Side-chain swaps in a minibinder against a DUF1579 domain-containing protein

A phenylalanine wedged between prolines, three before it and one after, marks a loop of the target, a DUF1579 domain-containing protein from the Terrabacteria group. The binder is a helical miniprotein of 88 residues. All structures and changes in binding described here are computed, not measured.

Target sequence: MTSMPPNPVLEPLKPLVGEWTIRVPTFEEAEAAVTCEWLEDGGFLRIHSASPPPFPTATQLVGRDDSSDVYTVLYYDSRGVSRVYQMTFDNGLWKMWRDAPGFDQRFSGTLSADGRTIQAAWEKSLDNETWEHDFDIIYTKVT

Starting binder: MKIKQLEKYIKVLQKALRELRKAEKELSNPNSPEGKKIKKLKKKLRKFMKKAKKDFEKYEDEIVKDGYYLAAAYFILLLMKLDKKIDN

The two are predicted to dock like this:
Amino acid sequence: MTSMPPNPVLEPLKPLVGEWTIRVPTFEEAEAAVTCEWLEDGGFLRIHSASPPPFPTATQLVGRDDSSDVYTVLYYDSRGVSRVYQMTFDNGLWKMWRDAPGFDQRFSGTLSADGRTIQAAWEKSLDNETWEHDFDIIYTKVT
Amino acid sequence: MKIKQLEKYIKVLQKALRELRKAEKELSNPNSPEGKKIKKLKKKLRKFMKKAKKDFEKYEDEIVKDGYYLAAAYFILLLMKLDKKIDN
């Protein structure tokens, strides 16, 4: 049998596919390489971040329950951290969030018109009420 | 150790790294007055780094648990880069 077609619910994520570098402006010298690729013949999207120690190597596996309006992200890294996020990507606006007692997280990023830069930020809430900025993160597509 | 103290250590280490890199670019003779000043700075910095690392190790688990993992990783990165600069 030949290859299966990509899962059509993931097709809107195509602009994220590729190789990126990420930079955190407040943490000078901190960079990572990101590979974003289709898995299982387009059944899932895999976002893999690789950096040298002491930073973790991390993976985000993106899928969607066929009864859901949002994507689910299974996050895991070399520290043994395991998390589940909800995710949307609409009209270049990339959002992820996680509700957890004492540590809510949310991410918002905007893809540039040329598709080569994502300006994003993480925020957190330690009391599940007030949100504070965590860090900015900039993705730049590798040619 | 609270996250604010870690942030203060990060600031000092960032500044030190920038100063050592600038000095490396400008210095041609390690035995000059400028080279001897840098050697003295490296010695003081080594003592500071030992203290900062010791404080961090006492509170690492708490810092990570409170969601400051990235700052902790960056602190370690700065220590690694400075160790290389001081030891060569």

Each design is compared with the working design, the best so far. Initially this is the starting binder, which cannot be placed reliably on the target.

After Y69I+K81Y, the binder is predicted to bind more loosely. Both swaps lie in helix 3, where one trades an aromatic ring for a branched side chain and the other a positive charge for a ring. Neither version has a dependable placement, so contacts cannot explain the decline.

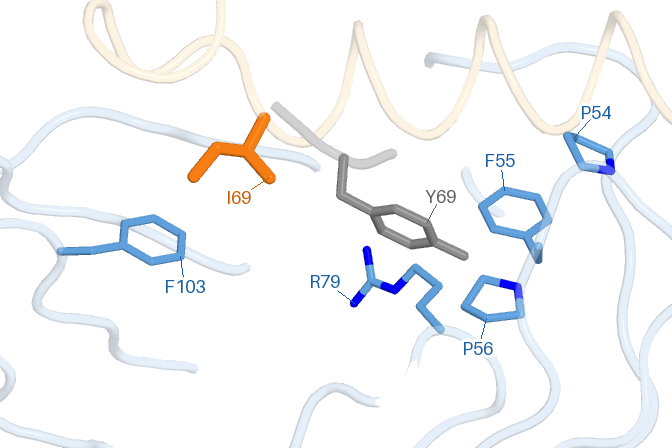
Y69I, with the old side chain in gray, the new one in orange, and target Pro54, Phe55, Pro56, Arg79 and Phe103 in blue. Here and below, any dashes link polar atoms that lie close in one sampled model; the description keeps to bonds found in a majority of the models.

The R18Y+Y69W variant is predicted to bind about as strongly as the working design. Binder Trp69 lies against target Pro56 and Arg79, plausible partners for a broad ring, while Tyr18 in helix 1 finds no lasting partner. The pair is not kept.

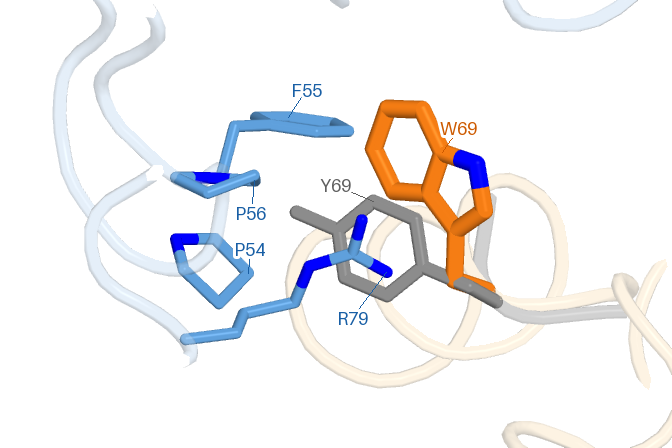
Y69W with target Pro54, Phe55, Pro56 and Arg79.

Upon R21Y+Y69E, the complex is expected to form as readily as before. Helix 1 loses a positive charge and helix 3 gains a negative one, but the binder's position remains uncertain, leaving no contacts to interpret.

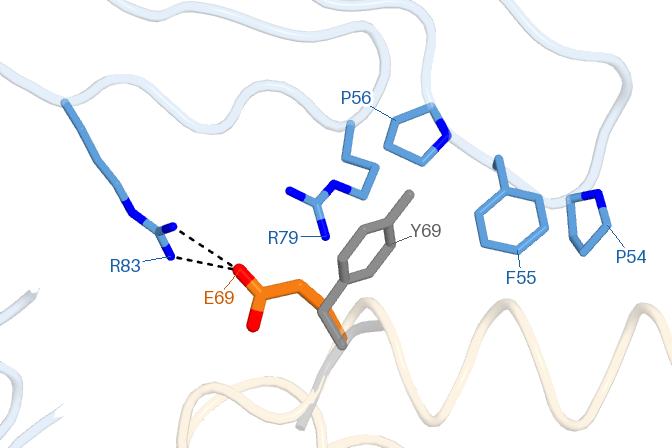
Y69E with target Pro54, Phe55, Pro56, Arg79 and Arg83.

Predicted binding after A73L+Y74E is worse than that of the working design. These neighbouring swaps in helix 3 enlarge a small side chain and replace a ring with a carboxylate. Without a reliable model of the complex, the cause stays open.

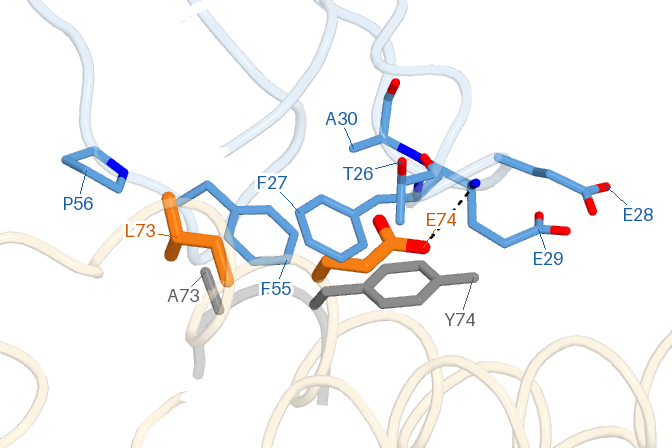
A73L+Y74E with target Thr26 through Ala30, Phe55 and Pro56.

Once A73I is introduced, the modelled interaction persists essentially unaltered. The extra hydrophobic bulk in helix 3 does not settle the binder onto a site, and the starting sequence remains the working design.

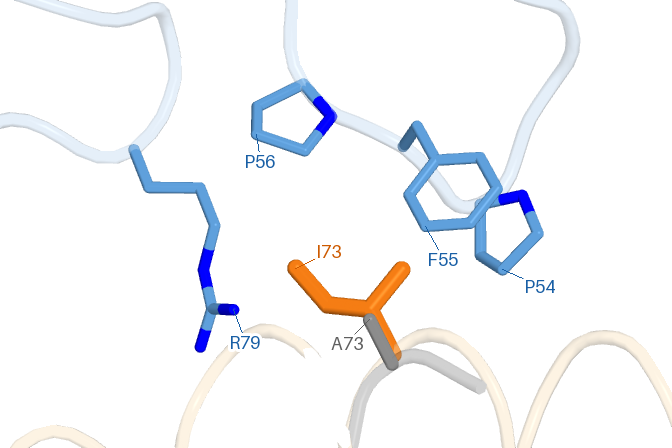
A73I with target Pro54, Phe55, Pro56 and Arg79.

After Q14E, the binder is predicted to bind tighter. It now takes up a defined position, with Glu14 in helix 1 resting against target Glu28 and hydrogen bonding to its backbone. A carboxylate is a good acceptor for a backbone amide, which may outweigh the repulsion between the two nearby acids. Q14E is carried forward.

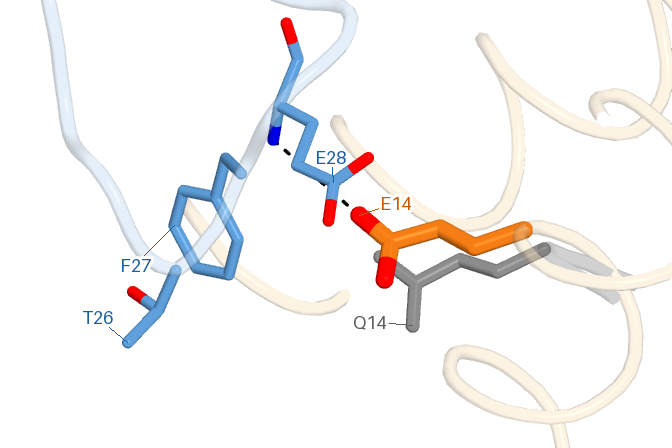
Q14E with target Thr26, Phe27 and Glu28.

The R18K variant seems, by computation, to bind about as strongly as the working design. Either side chain reaches from helix 1 to form a salt bridge with target Glu28, suggesting that both positive groups serve. Binder Glu14 loses its packing against Glu28, as does binder Tyr68 against target Lys124 and Leu126, at no evident cost. Arg18 stays.

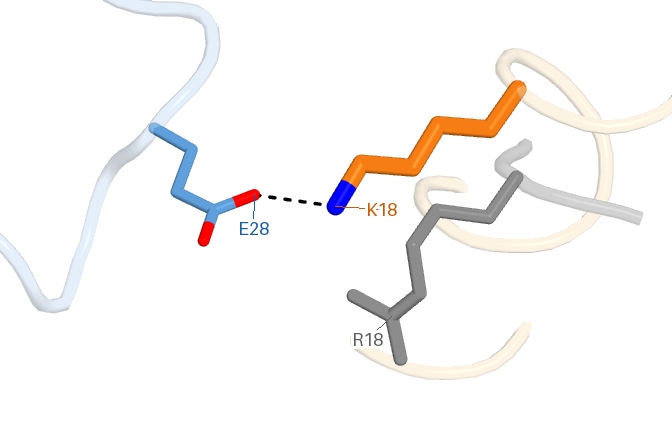
R18K with target Glu28.

Upon K65S+Y69F, the complex is predicted to form far more readily. In the loop before helix 3, Lys65 has no stable partner, whereas Ser65 hydrogen bonds to target Lys124 and Asp134. Binder Phe69 gives up the tyrosine's hydrogen bond to the backbone of target Pro54 but still lies against Pro56 and Arg79. Nearby, binder Asp66 gains a salt bridge with target Arg83 and a hydrogen bond to Gln105, and the backbone of binder Gly67 bonds to Asp134, although binder Tyr68 and Leu77 lose some packing. A small, neutral serine may let this turn approach a basic patch that would repel lysine. Both swaps enter the working design.

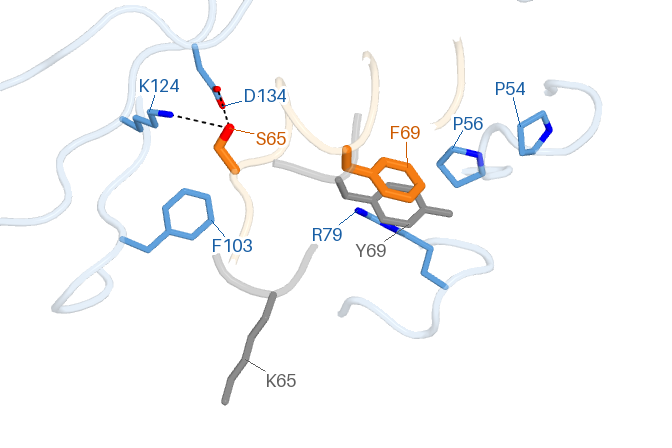
K65S+Y69F with target Pro54, Pro56, Arg79, Phe103, Lys124 and Asp134.

Computed binding after K11S+Y74F is far worse than that of the working design. Binder Tyr74 sits among target Phe27, Glu29, Ala30 and Phe55 and hydrogen bonds to the backbone of Glu28 and Glu29. Phe74 keeps much of the packing but cannot make those bonds, and binder Leu17, Leu78 and Lys81 no longer rest on Glu29. In helix 1, Lys11 only grazes target Thr26, and Ser11 has no regular contact. The missing hydroxyl is thus the likelier cause, though it is not tested alone.

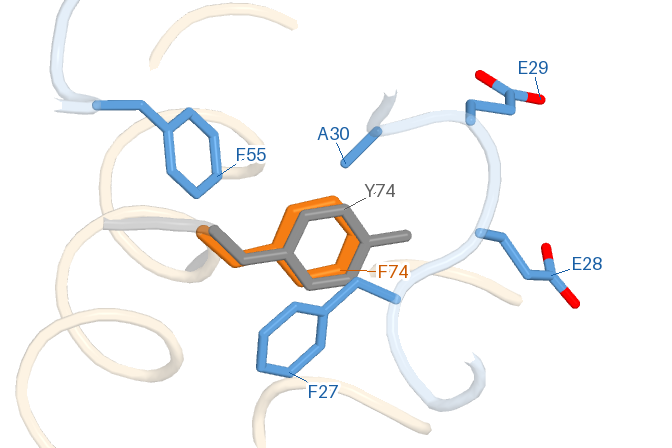
Y74F with target Phe27, Glu28, Glu29, Ala30 and Phe55.

Once A52T is introduced, the predicted interaction weakens sharply. Neither side chain at this helix 2 position holds a contact with the target, yet binder Leu17, Tyr74 and Leu78 all lose their packing against target Glu29. A new salt bridge from binder Asp66 to target Arg79 does not compensate. The effect is presumably indirect: threonine is bulkier and less suited to a helix, and may disturb the bundle.

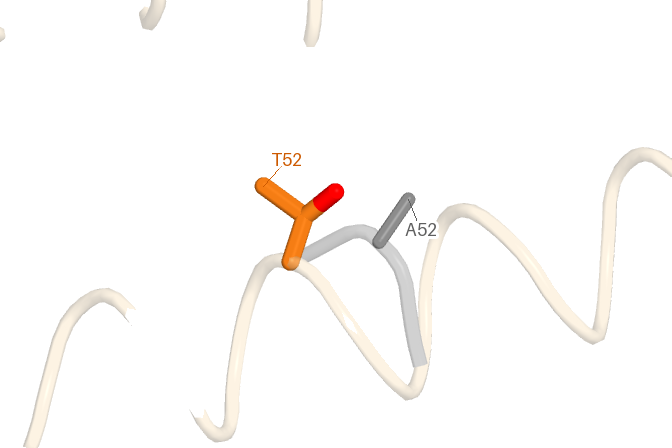
A52T, with the old binder laid onto the new pose and no target residue near enough to draw.

After F69Y+A73Y, the binder is expected to bind more loosely. Binder Ala73 fits against target Pro54 and Phe55, while Tyr73 meets Pro53 and Pro54 instead. Binder Tyr69 keeps target Arg79 but leaves Pro56. Despite some new contacts elsewhere, binder Leu70, Tyr74 and Ile76 part from target Phe27, Phe55 and Pro54, respectively, as if the large ring at position 73 displaces the helix.

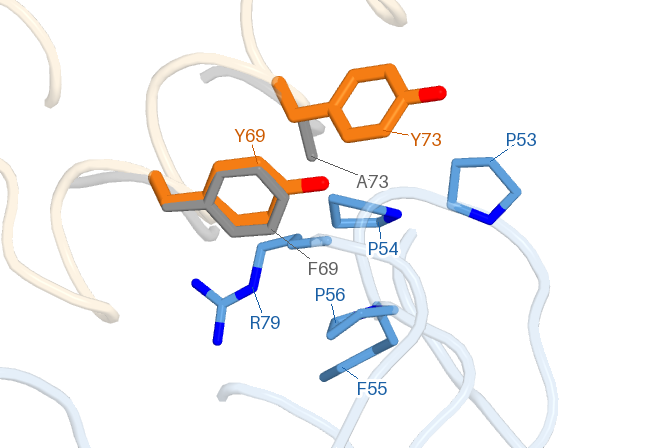
F69Y+A73Y with target Pro53, Pro54, Phe55, Pro56 and Arg79.

The L70G+L78F variant is modelled as binding far less strongly than the working design. Binder Leu70 ordinarily nestles among target Phe27, Phe55 and Phe135, and binder Leu78 touches target Glu29. With the swaps, the binder can no longer be placed with confidence. Glycine would vacate the aromatic cluster and could loosen helix 3, though the larger Phe78 may contribute too.

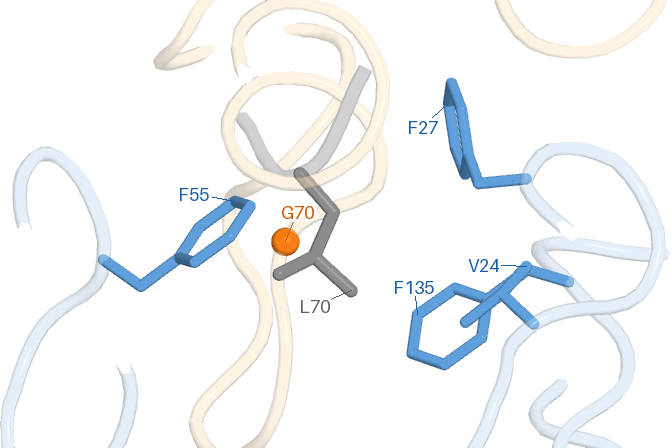
L70G with target Val24, Phe27, Phe55 and Phe135.

Upon Y68D+L77F, the modelled complex forms more readily. Binder Tyr68 merely brushes target Asp134, whereas Asp68 makes a salt bridge with target Lys124, albeit close to the like charge of Asp134. Further along helix 3, Leu77 reaches only target Phe55, while Phe77 also covers Glu29, Ala30, Pro52 and Pro54. Binder Ser65 gains contact with target Phe103, and binder Asp66 pairs with target Arg79. Charge pairing and broader packing may both help, and the swaps are kept together.

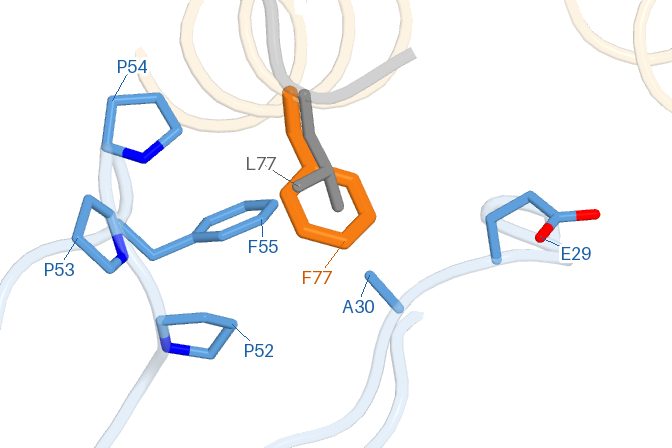
L77F with target Glu29, Ala30 and Pro52 through Phe55.

Predicted binding after E14I+F69Q is worse than that of the working design. Binder Ile14 lacks the glutamate's hydrogen bond to the backbone of target Glu28 and hardly reaches that residue. Binder Gln69 retains target Arg79 but loses Pro56. Binder Tyr74 also loses its packing and hydrogen bond with target Glu29. Either swap could account for the decline.

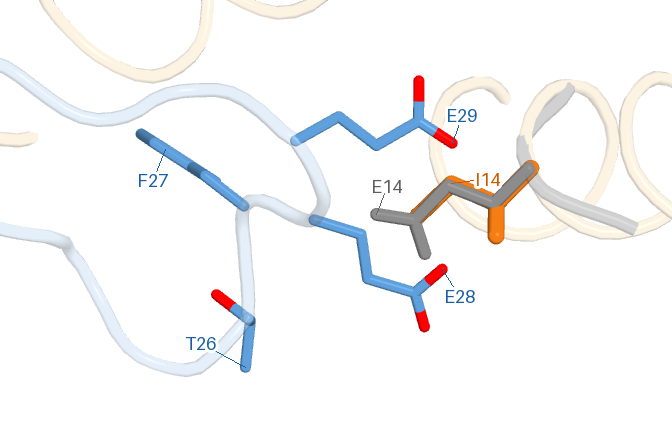
E14I with target Thr26, Phe27, Glu28 and Glu29.

Once F69Y is introduced alone, the computed interaction stays about the same. Both rings lie against target Pro56 and Arg79, so the hydroxyl appears unimportant, and Phe69 is retained. Although the backgrounds differ, this points to K65S as the main source of the gain from K65S+Y69F, and to A73Y as the liability in F69Y+A73Y.

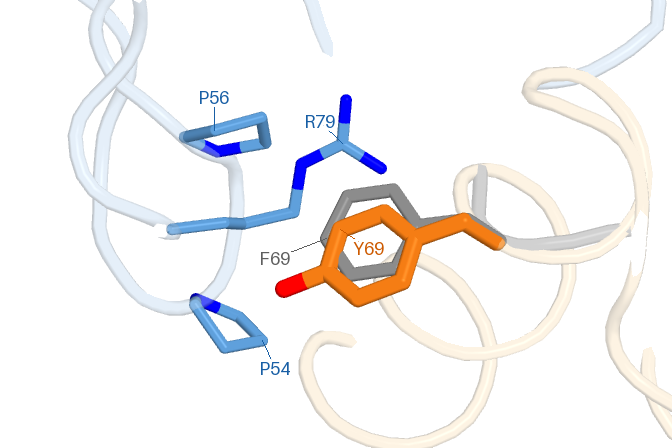
F69Y with target Pro54, Pro56 and Arg79.

After F69N+F77M, the binder is predicted to bind more loosely. Binder Asn69 loses target Pro56 and only skims Arg79. Binder Met77 keeps target Glu29, Pro54 and Phe55 but loses Ala30 and Pro52, and new packing by binder Ile10, Leu70 and Ala71 does not make up the difference. Flat rings probably cover these prolines better, but the share of each swap is unknown.

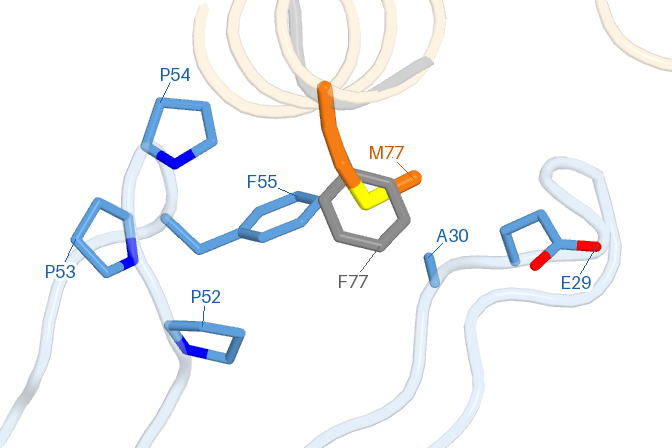
F77M with target Glu29, Ala30 and Pro52 through Phe55.

The best design overall carries Q14E+K65S+Y68D+Y69F+L77F. It is predicted to bind far better than the starting binder, through a confidently modelled interface.

Final binder: MKIKQLEKYIKVLEKALRELRKAEKELSNPNSPEGKKIKKLKKKLRKFMKKAKKDFEKYEDEIVSDGDFLAAAYFIFLLMKLDKKIDN

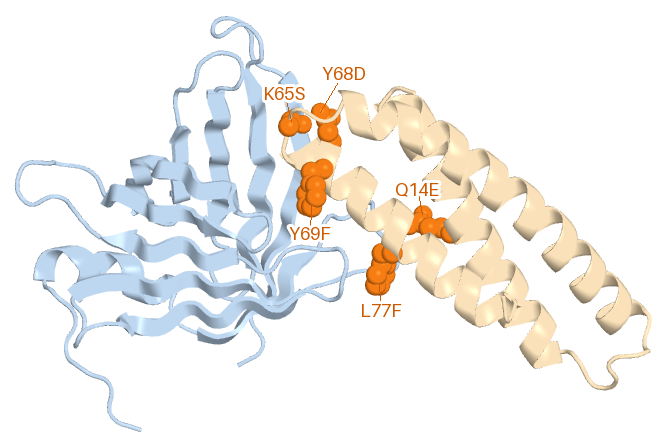
The whole final complex, with the target in pale blue, the binder in pale orange and side chains that differ from the start as orange spheres.

The predictions favor a binder that lays a hydrophobic helix face against the target's phenylalanines and proline-rich loop. On the binder, this means leucine at 70 for the aromatic cluster, a small alanine at 73, and tyrosine at 74, whose hydroxyl can reach the backbone of target Glu28 and Glu29. Phenylalanine suits position 77, and either phenylalanine or tyrosine serves at 69, against target Pro56 and Arg79.

Polar contacts flank this face. At one end, the favored binder has a small hydrogen-bonding residue at 65, glycine at 67, and aspartates at 66 and 68, together meeting target Arg79, Arg83, Gln105, Lys124 and Asp134. At the other, binder Glu14 bonds to the backbone of target Glu28, while positive side chains at binder positions 18, 21 and 81 pair with target Glu28 or Glu29.

The predictions disfavor designs that strip the side chain from position 70, put a large ring at 73, remove the hydroxyl at 74, place isoleucine at 14, or give up the rings at 69 and 77 once the interface is established. These cautions come from paired swaps and remain inferences for any one position. The clearest warning from a single swap is to avoid threonine in place of binder Ala52, even though that position makes no lasting contact with the target.